# Side-chain replacements in a nanobody designed against a pirin family protein

The target was a pirin family protein from Hyphomicrobiales.

Target sequence: MTVETSGLRGSGIVAPDTHLVQAQGPFQLRRIRPGISLGRSDDAGFGGLGLIDHARLQPGLVVRMHEHRNDEIISYMRSGRMQHTDSAGRSEVISPDRLMVMNAGSGFSHEEAVIGSDPIEMLQIFVRPDVANMEPDVQFIGLDEAERLNQWRLLTGPVGSGAPSFVRQAIYLYDTHVSAGVSIELPLVPGFDRWL

Starting nanobody: QVQLVESGGGLVQSGDSLRLSCTASGRTADFDILGWYRQAPGKRRELVADIYSNDVTNYADSVKGRFTISRDNTKDTVYLQMNSLKPEDTAVYYCNAFDIPGIDKYWGKGTQVTVSS

Folding the sequences together gives this model.
Amino acid sequence: MTVETSGLRGSGIVAPDTHLVQAQGPFQLRRIRPGISLGRSDDAGFGGLGLIDHARLQPGLVVRMHEHRNDEIISYMRSGRMQHTDSAGRSEVISPDRLMVMNAGSGFSHEEAVIGSDPIEMLQIFVRPDVANMEPDVQFIGLDEAERLNQWRLLTGPVGSGAPSFVRQAIYLYDTHVSAGVSIELPLVPGFDRWL
Amino acid sequence: QVQLVESGGGLVQSGDSLRLSCTASGRTADFDILGWYRQAPGKRRELVADIYSNDVTNYADSVKGRFTISRDNTKDTVYLQMNSLKPEDTAVYYCNAFDIPGIDKYWGKGTQVTVSS
Repeated sequence: MTVETSGLRGSGIVAPDTHLVQAQGPFQLRRIRPGISLGRSDDAGFGGLGLIDHARLQPGLVVRMHEHRNDEIISYMRSGRMQHTDSAGRSEVISPDRLMVMNAGSGFSHEEAVIGSDPIEMLQIFVRPDVANMEPDVQFIGLDEAERLNQWRLLTGPVGSGAPSFVRQAIYLYDTHVSAGVSIELPLVPGFDRWL
Repeated sequence: QVQLVESGGGLVQSGDSLRLSCTASGRTADFDILGWYRQAPGKRRELVADIYSNDVTNYADSVKGRFTISRDNTKDTVYLQMNSLKPEDTAVYYCNAFDIPGIDKYWGKGTQVTVSS
């Protein structure tokens, strides 16, 4: 999204050449820093949106136990399966059909392992919490593919919003699968900016 | 802070073996991916072999069956055993370490391997 300074306000297209790209062996990453993409020098993020990582991981890879602090992280899988194991002893498989949202707060550690023979493709969407050092939490939500066919599926919203998962910031996340030749309108949430 | 130091290169004849070592030093020596790359004159740096924290290994097709990557966590050292060396294996060999959560790569300065026919 690029903000135009003449005539029209509030929308734009951001070229991918502003992304940080890192690739090594079984690991590929494209990091979107929305503030940098909009030409800002004072903030790499965009409001409550900190950054978005687009990652590809090959079979057999394990990302070793590591800690997050004060990140609200939405792990959105396009393909493959990943085993999450955390410091609280919880172990869950995430996939295109199972969303993970981590509310890291004062500290949360986890390890992630690629399962099976299929590569992982995913987004990790980092949201800035509105209050630091809250209690850690993690959420796993089953997803039904039919709910996003040619319509917007609400995945995440603020605490109390009624979304199936929450982040502790004024951020809503939707996804969709649009068939060839079909048009759908963007979700309307009054008072919110949209990043696509 | 993290330094990777390669050793074990040299001049050998076709059919010989060499063992390369790479020792990591610094406050964090535990990495998600450790590996060996090589660069021959006029060519791009290419992966030779890597090893993950769970000991999964990968090899370039050109070295499969001849080279073996391994590590010793007690010495913060990764090894490349190179058997049945060919003149085509002549290159500077670089040690590499990658910390995925931090998105940090580290490279050694390289060690020359020369294989005469």

All structures and binding outcomes described here were predicted by computation, not measured.

## Variant 1

Ala29→Phe in the nanobody's CDR1 and Gly102→Leu in CDR3 gave a predicted gain, and both entered the working design. Neither position made a lasting contact with the target before or after. Elsewhere, binder Ser53 stopped packing against target Arg64, as did binder Lys105 against target Gln24. The contacts did not explain the gain.

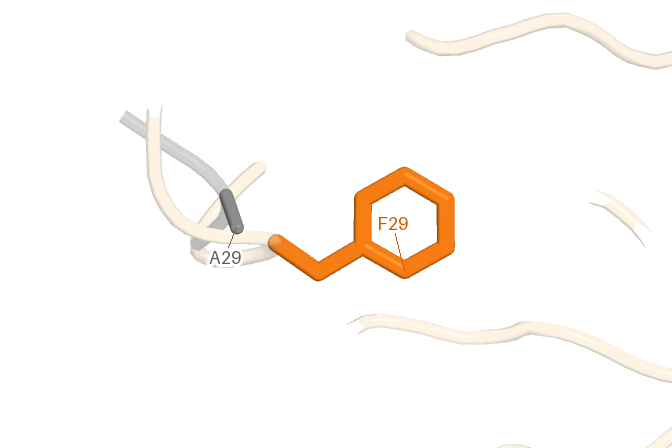
Ala29→Phe, with the old side chain gray and the new one orange; target residues, blue in close-ups, are too distant to appear here. Only one of the repeated predictions is pictured each time, with dashes for its possible hydrogen bonds; the discussion ignores those that don't recur across predictions.

## Variant 2

Combining Asp50→Glu, Asn96→Lys, Ile100→Tyr and Pro101→Ile caused a large predicted loss. In the working design, Ile100 lay against target Phe27, Leu61 and Val63, Pro101 met target Val63 and His66, and Asn96 hydrogen-bonded to target Gln24. The variant could not be placed reliably, so crowding of that hydrophobic patch remained only one possible cause.

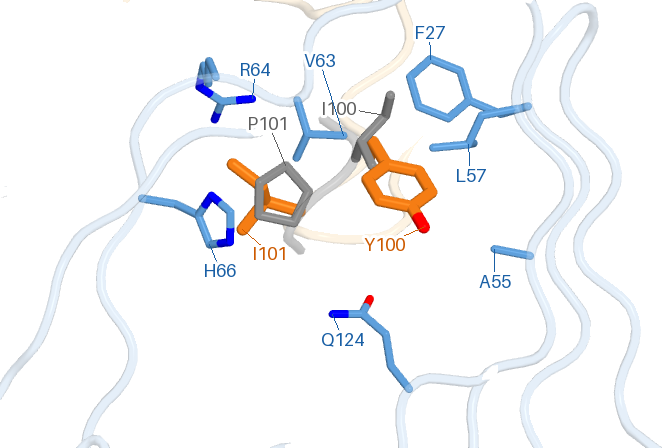
Ile100→Tyr and Pro101→Ile, with target residues including Phe27, Val63, Arg64 and His66.

## Variant 3

With Asp32→Tyr and Phe98→His, the nanobody was predicted to bind far more weakly. Its Asp32 had held target Arg64 through a salt bridge and a hydrogen bond to the arginine's backbone, while Phe98 rested against target Gln24 and Phe27. No dependable complex emerged; losing either the charge or the nonpolar ring could have been responsible.

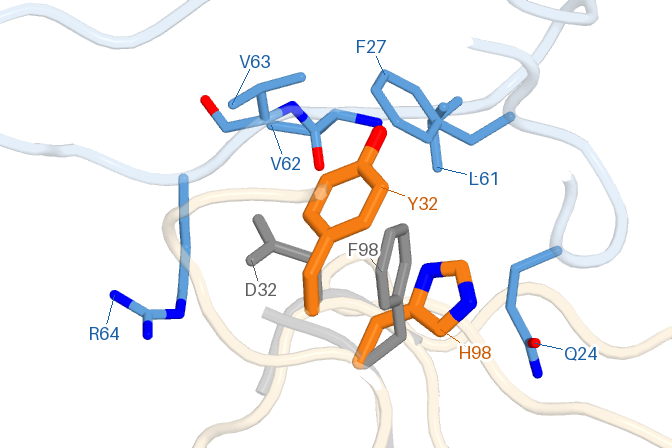
Asp32→Tyr and Phe98→His laid onto the earlier design's pose, near target Gln24, Phe27 and Arg64.

## Variant 4

Asp32→Phe with Ile100→Leu made the modelled interaction much weaker. Binder Phe32 found target Phe27, Val62 and Val63 but gave up the aspartate's hold on Arg64. Binder Leu100 kept target Phe27 and Val63 and lost Leu61. The new hydrophobic packing apparently could not compensate for what was surrendered.

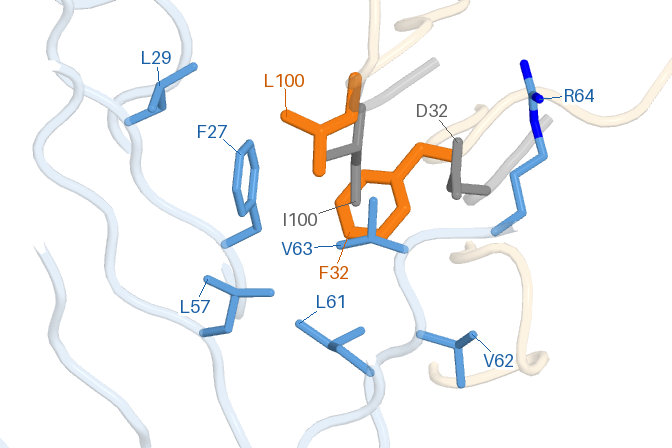
Ile100→Leu and Asp32→Phe beside target Phe27, Leu61, Val62, Val63 and Arg64.

## Variant 5

Ile100→Asn, on its own, was predicted to be strongly deleterious. It put a polar amide in place of the hydrocarbon that had sat against target Phe27, Leu61 and Val63, and the binding geometry became uncertain. Those side chains offer an amide no hydrogen-bond partners, which probably made asparagine costly to bury.

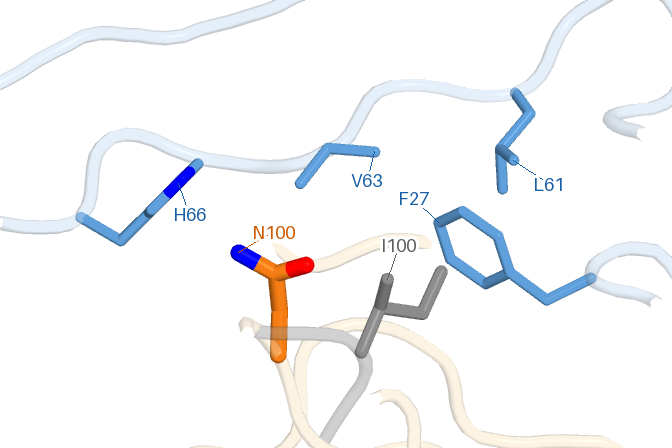
Ile100→Asn with target Phe27, Leu61, Val63 and His66.

## Variant 6

The replacements Asp30→Ser, Asp32→Glu, Ile100→Pro and Ile103→Tyr brought a large predicted loss. Both aspartates had engaged target Arg64, Ile100 had covered the hydrophobic patch, and Ile103 had leaned on target Gln22 and Leu29. With so much altered and no trustworthy model of the complex, the cause could not be assigned.

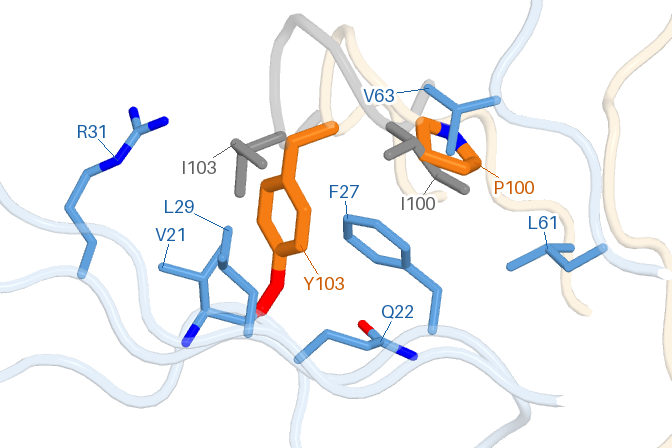
Ile103→Tyr and Ile100→Pro near target Gln22, Phe27, Leu29, Leu61 and Val63.

## Variant 7

After Lys105→Ser in CDR3, the nanobody was predicted to bind much more tightly, and this became the working design. The lysine had hydrogen-bonded to target Gln22, Gln24 and the backbone of Ala23; serine merely grazed Gln22. Meanwhile, the backbone of binder Arg45 gained a hydrogen bond to target Gln24, and binder Pro101 reached target Arg64. Desolvating and ordering a long, charged side chain may have cost more than its hydrogen bonds returned.

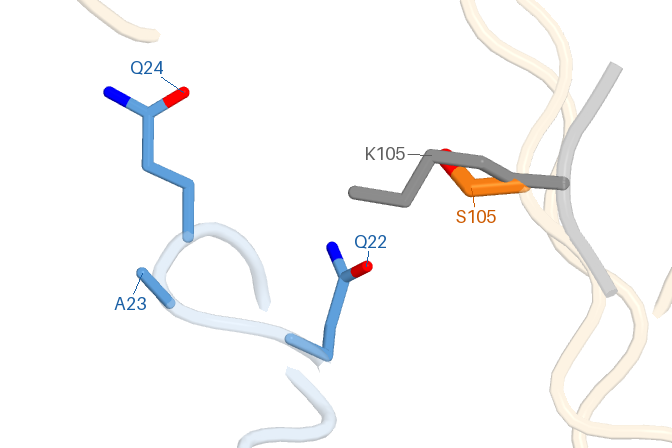
Lys105→Ser beside target Gln22, Ala23 and Gln24.

## Variant 8

A variant carrying Ile33→Trp, Asp50→Tyr, Tyr52→Leu and Pro101→Glu was predicted to bind far worse. Trp33 added contacts with target Gln24 and Phe27, and Tyr50 with target Gly25, but Glu101 lost target Val63 and Arg64, keeping only His66. Target Arg64 also lost its hydrogen bond with binder Asp32 and its salt bridge with binder Asp99. The added aromatic surface seemed a poor trade for these interactions.

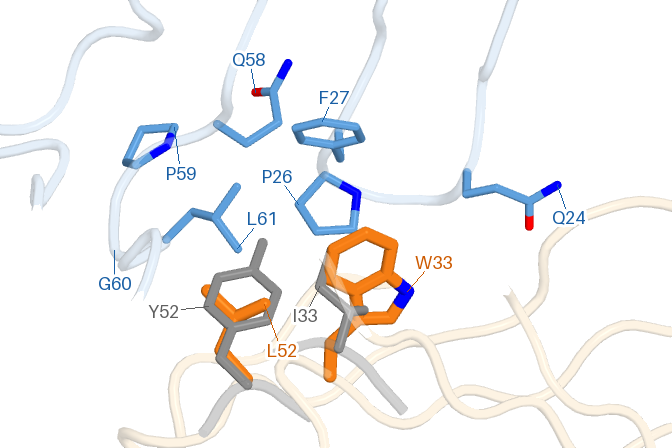
Tyr52→Leu and Ile33→Trp among target Gln24, Pro26, Phe27, Gly60 and Leu61.

## Variant 9

Two CDR1 replacements, Asp32→Tyr and Ile33→Leu, weakened the modelled interaction greatly. They removed an acid paired with target Arg64 and reshaped the side chain lying against target Pro26 and Leu61, and no convincing placement was found. As in variants 3 and 4, an aromatic at binder position 32 accompanied a large loss, though never as the sole change.

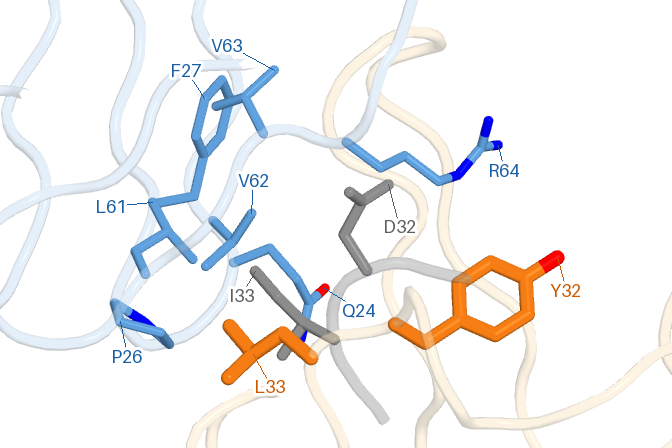
Asp32→Tyr and Ile33→Leu with target Pro26, Phe27, Leu61 and Arg64.

## Variant 10

Together, Asp30→Pro, Asp32→Glu, Leu34→Met and Tyr52→Ile were predicted to be deleterious. Glu32 preserved both polar links to target Arg64, Ile52 retained target Pro26, Gly60 and Leu61, and Met34 made no persistent contact. Pro30, however, forfeited a salt bridge to target Arg64, a plausible cost, and binder Arg45 lost its hydrogen bond to target Gln24.

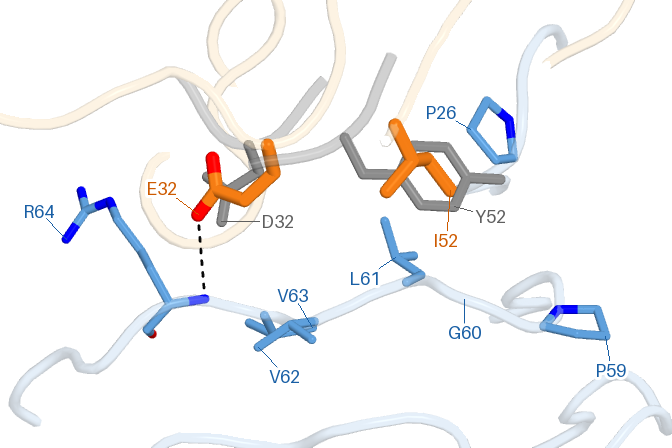
Tyr52→Ile and Asp32→Glu near target Pro26, Gly60, Leu61 and Arg64.

## Variant 11

Ser53→Leu in CDR2 and Asp99→Gln in CDR3 produced a predicted loss. Leu53 came to rest against target Arg64, but neutral Gln99 could not keep the salt bridge to it. The arginine also lost its salt bridge with binder Asp30 and its hydrogen bond with binder Asp32, suggesting that nonpolar contact was no substitute for the acidic cluster.

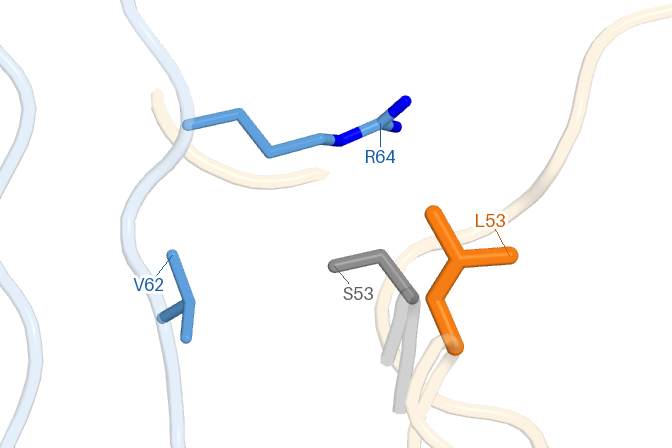
Ser53→Leu beside target Val62 and Arg64.

## Variant 12

Given Asp30→Gly, Ile103→Leu, Asp104→Glu and Ser105→Lys, the nanobody was predicted to bind more weakly. Leu103 added target Gln22 and Phe27 to its contacts, Lys105 again bonded to the backbone of target Ala23, and Glu104 stayed unengaged. Yet binder positions 30 and 32 both lost their salt bridges to target Arg64. Either that or the returning lysine could have outweighed the additions.

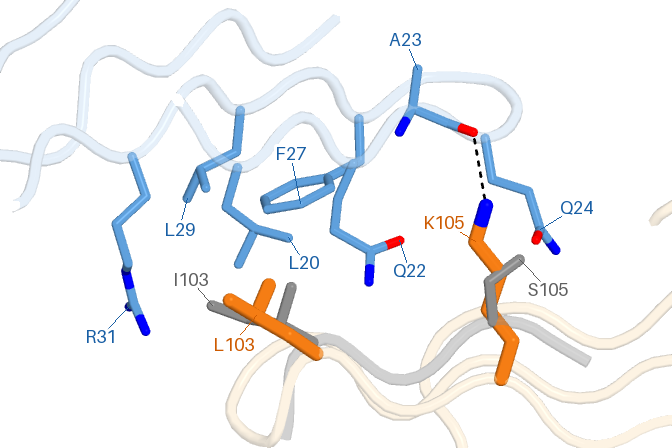
Ile103→Leu and Ser105→Lys with target Gln22, Ala23, Gln24, Phe27 and Leu29.

## Variant 13

When Tyr52→Leu was made alone, the modelled interaction got weaker. This CDR2 side chain still met target Pro26 and Leu61 but no longer Gly60, so the broad ring may have covered the loop better. New contacts formed elsewhere with target Gln24, although its hydrogen bond to binder Arg45 disappeared.

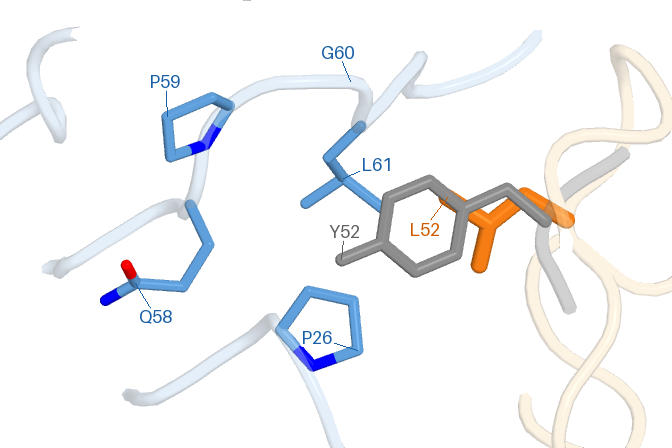
Tyr52→Leu near target Pro26, Pro59, Gly60 and Leu61.

## Variant 14

The combination of Asp32→Glu, Leu34→Met, Tyr52→Leu and Asn54→Thr was predicted to be beneficial, and all four joined the working design. The longer Glu32 kept the salt bridge and hydrogen bond to target Arg64 while adding packing against Val63 and Arg64. Thr54 retained the hydrogen bond to the backbone of target Gly60 and also nestled against Gly60 and Val62. Leu52 now reached target Gly60, and Met34 remained out of contact.

Since Leu52 alone had been a loss, its companions apparently more than compensated. Glu32 and Met34 had also appeared in the losing variant 10, so Thr54 was a tempting explanation, but it was not isolated.

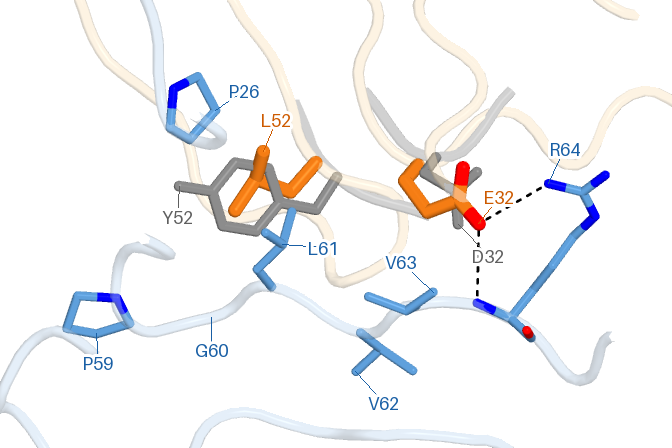
Tyr52→Leu and Asp32→Glu with target Pro26, Gly60, Leu61, Val63 and Arg64.

## Variant 15

Introducing Ile33→Pro, Asp99→Gln, Pro101→Ile and Ile103→Asn led to a large predicted loss. The set removed a charge partner of target Arg64 and a hydrophobic partner of target Leu29. Adding one proline and removing another may also have reshaped CDR1 and CDR3, but the complex was too poorly defined to tell.

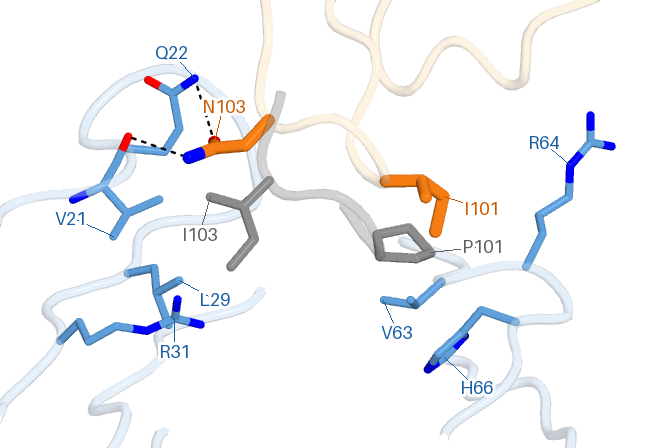
Ile103→Asn and Pro101→Ile near target Gln22, Leu29, Val63, Arg64 and His66.

## Variant 16

With Asp30→Gly and Asp99→Asn, the design was predicted to bind worse. Both aspartates had formed salt bridges with target Arg64; these vanished, along with the one from binder Glu32. Asparagine is about the size of aspartate yet held no lasting contact, which suggested that the charge mattered.

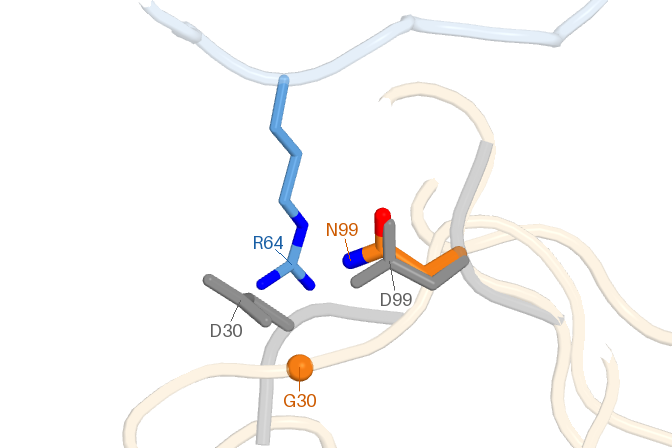
Asp30→Gly and Asp99→Asn with target Arg64.

## Variant 17

Pairing Asp50→Asn with Ile100→Pro was predicted to be deleterious. Asn50 still lay against target Pro26, whereas Pro100 kept target Phe27 and Val63 but missed Leu61. Although binder Glu32 picked up that leucine, binder Asp30 let go of target Arg64. Thinner coverage of the hydrophobic patch and the missing salt bridge were both plausible causes.

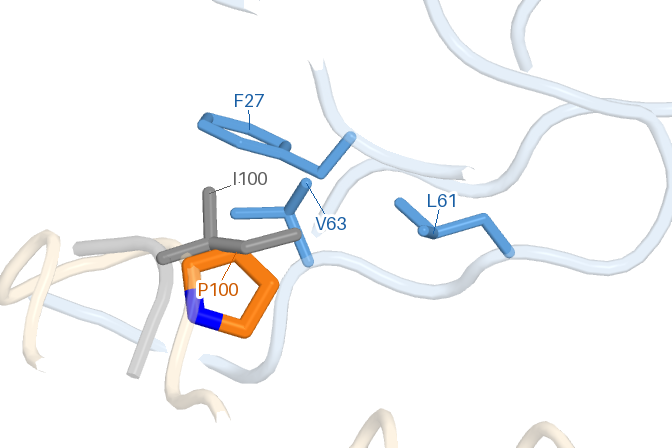
Ile100→Pro beside target Phe27, Leu61 and Val63.

## Variant 18

Ile33→Ala, Ser53→Tyr, Val56→Ile and Phe98→Trp left the modelled interaction weaker. The short Ala33 kept target Pro26 but lost Leu61, while Trp98 added target Pro26; Tyr53 and Ile56 offered little or no contact. Binder Asp30 also lost target Arg64, and binder Thr54 lost target Val62. The larger ring apparently could not offset these losses.

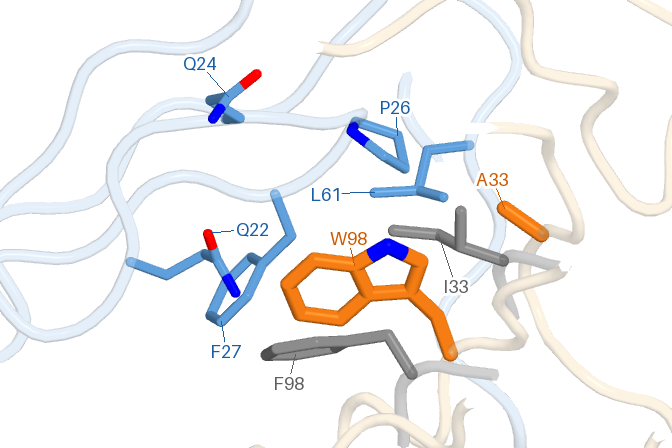
Phe98→Trp and Ile33→Ala with target Gln22, Gln24, Pro26, Phe27 and Leu61.

## The final design and what the predictions favor

Variant 14 was the best overall and was predicted to bind far better than the starting nanobody, with a confidently modelled interface. It carried Ala29→Phe, Asp32→Glu, Leu34→Met, Tyr52→Leu, Asn54→Thr, Gly102→Leu and Lys105→Ser.

Final sequence: QVQLVESGGGLVQSGDSLRLSCTASGRTFDFEIMGWYRQAPGKRRELVADILSTDVTNYADSVKGRFTISRDNTKDTVYLQMNSLKPEDTAVYYCNAFDIPLIDSYWGKGTQVTVSS

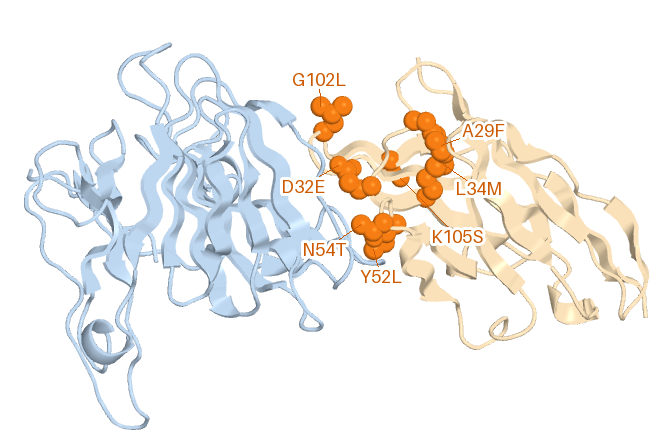
The whole final complex, with the target pale blue, the binder pale orange and the side chains that differ from the start as orange spheres.

The predictions favored acids at binder positions 30, 32 and 99 surrounding target Arg64, with either aspartate or glutamate at 32. Every variant that removed one of these charges lost ground, although each carried more than one replacement.

They also favored nonpolar cover next to that cluster, most clearly binder Ile100 on target Phe27, Leu61 and Val63. Around it, binder Ile33 met target Pro26 and Leu61, Phe98 met target Gln22 and Phe27, Pro101 met target Val63, Arg64 and His66, and Ile103 met target Leu29. In CDR2, position 54 suited a small side chain that hydrogen-bonded to the backbone of target Gly60, and leucine at 52 replaced tyrosine profitably only alongside other changes. At binder position 105, serine was strongly preferred to lysine.

The predictions argued against neutralizing the acids, placing an aromatic at binder position 32, making position 100 polar, or adding bulk at the expense of the hold on target Arg64.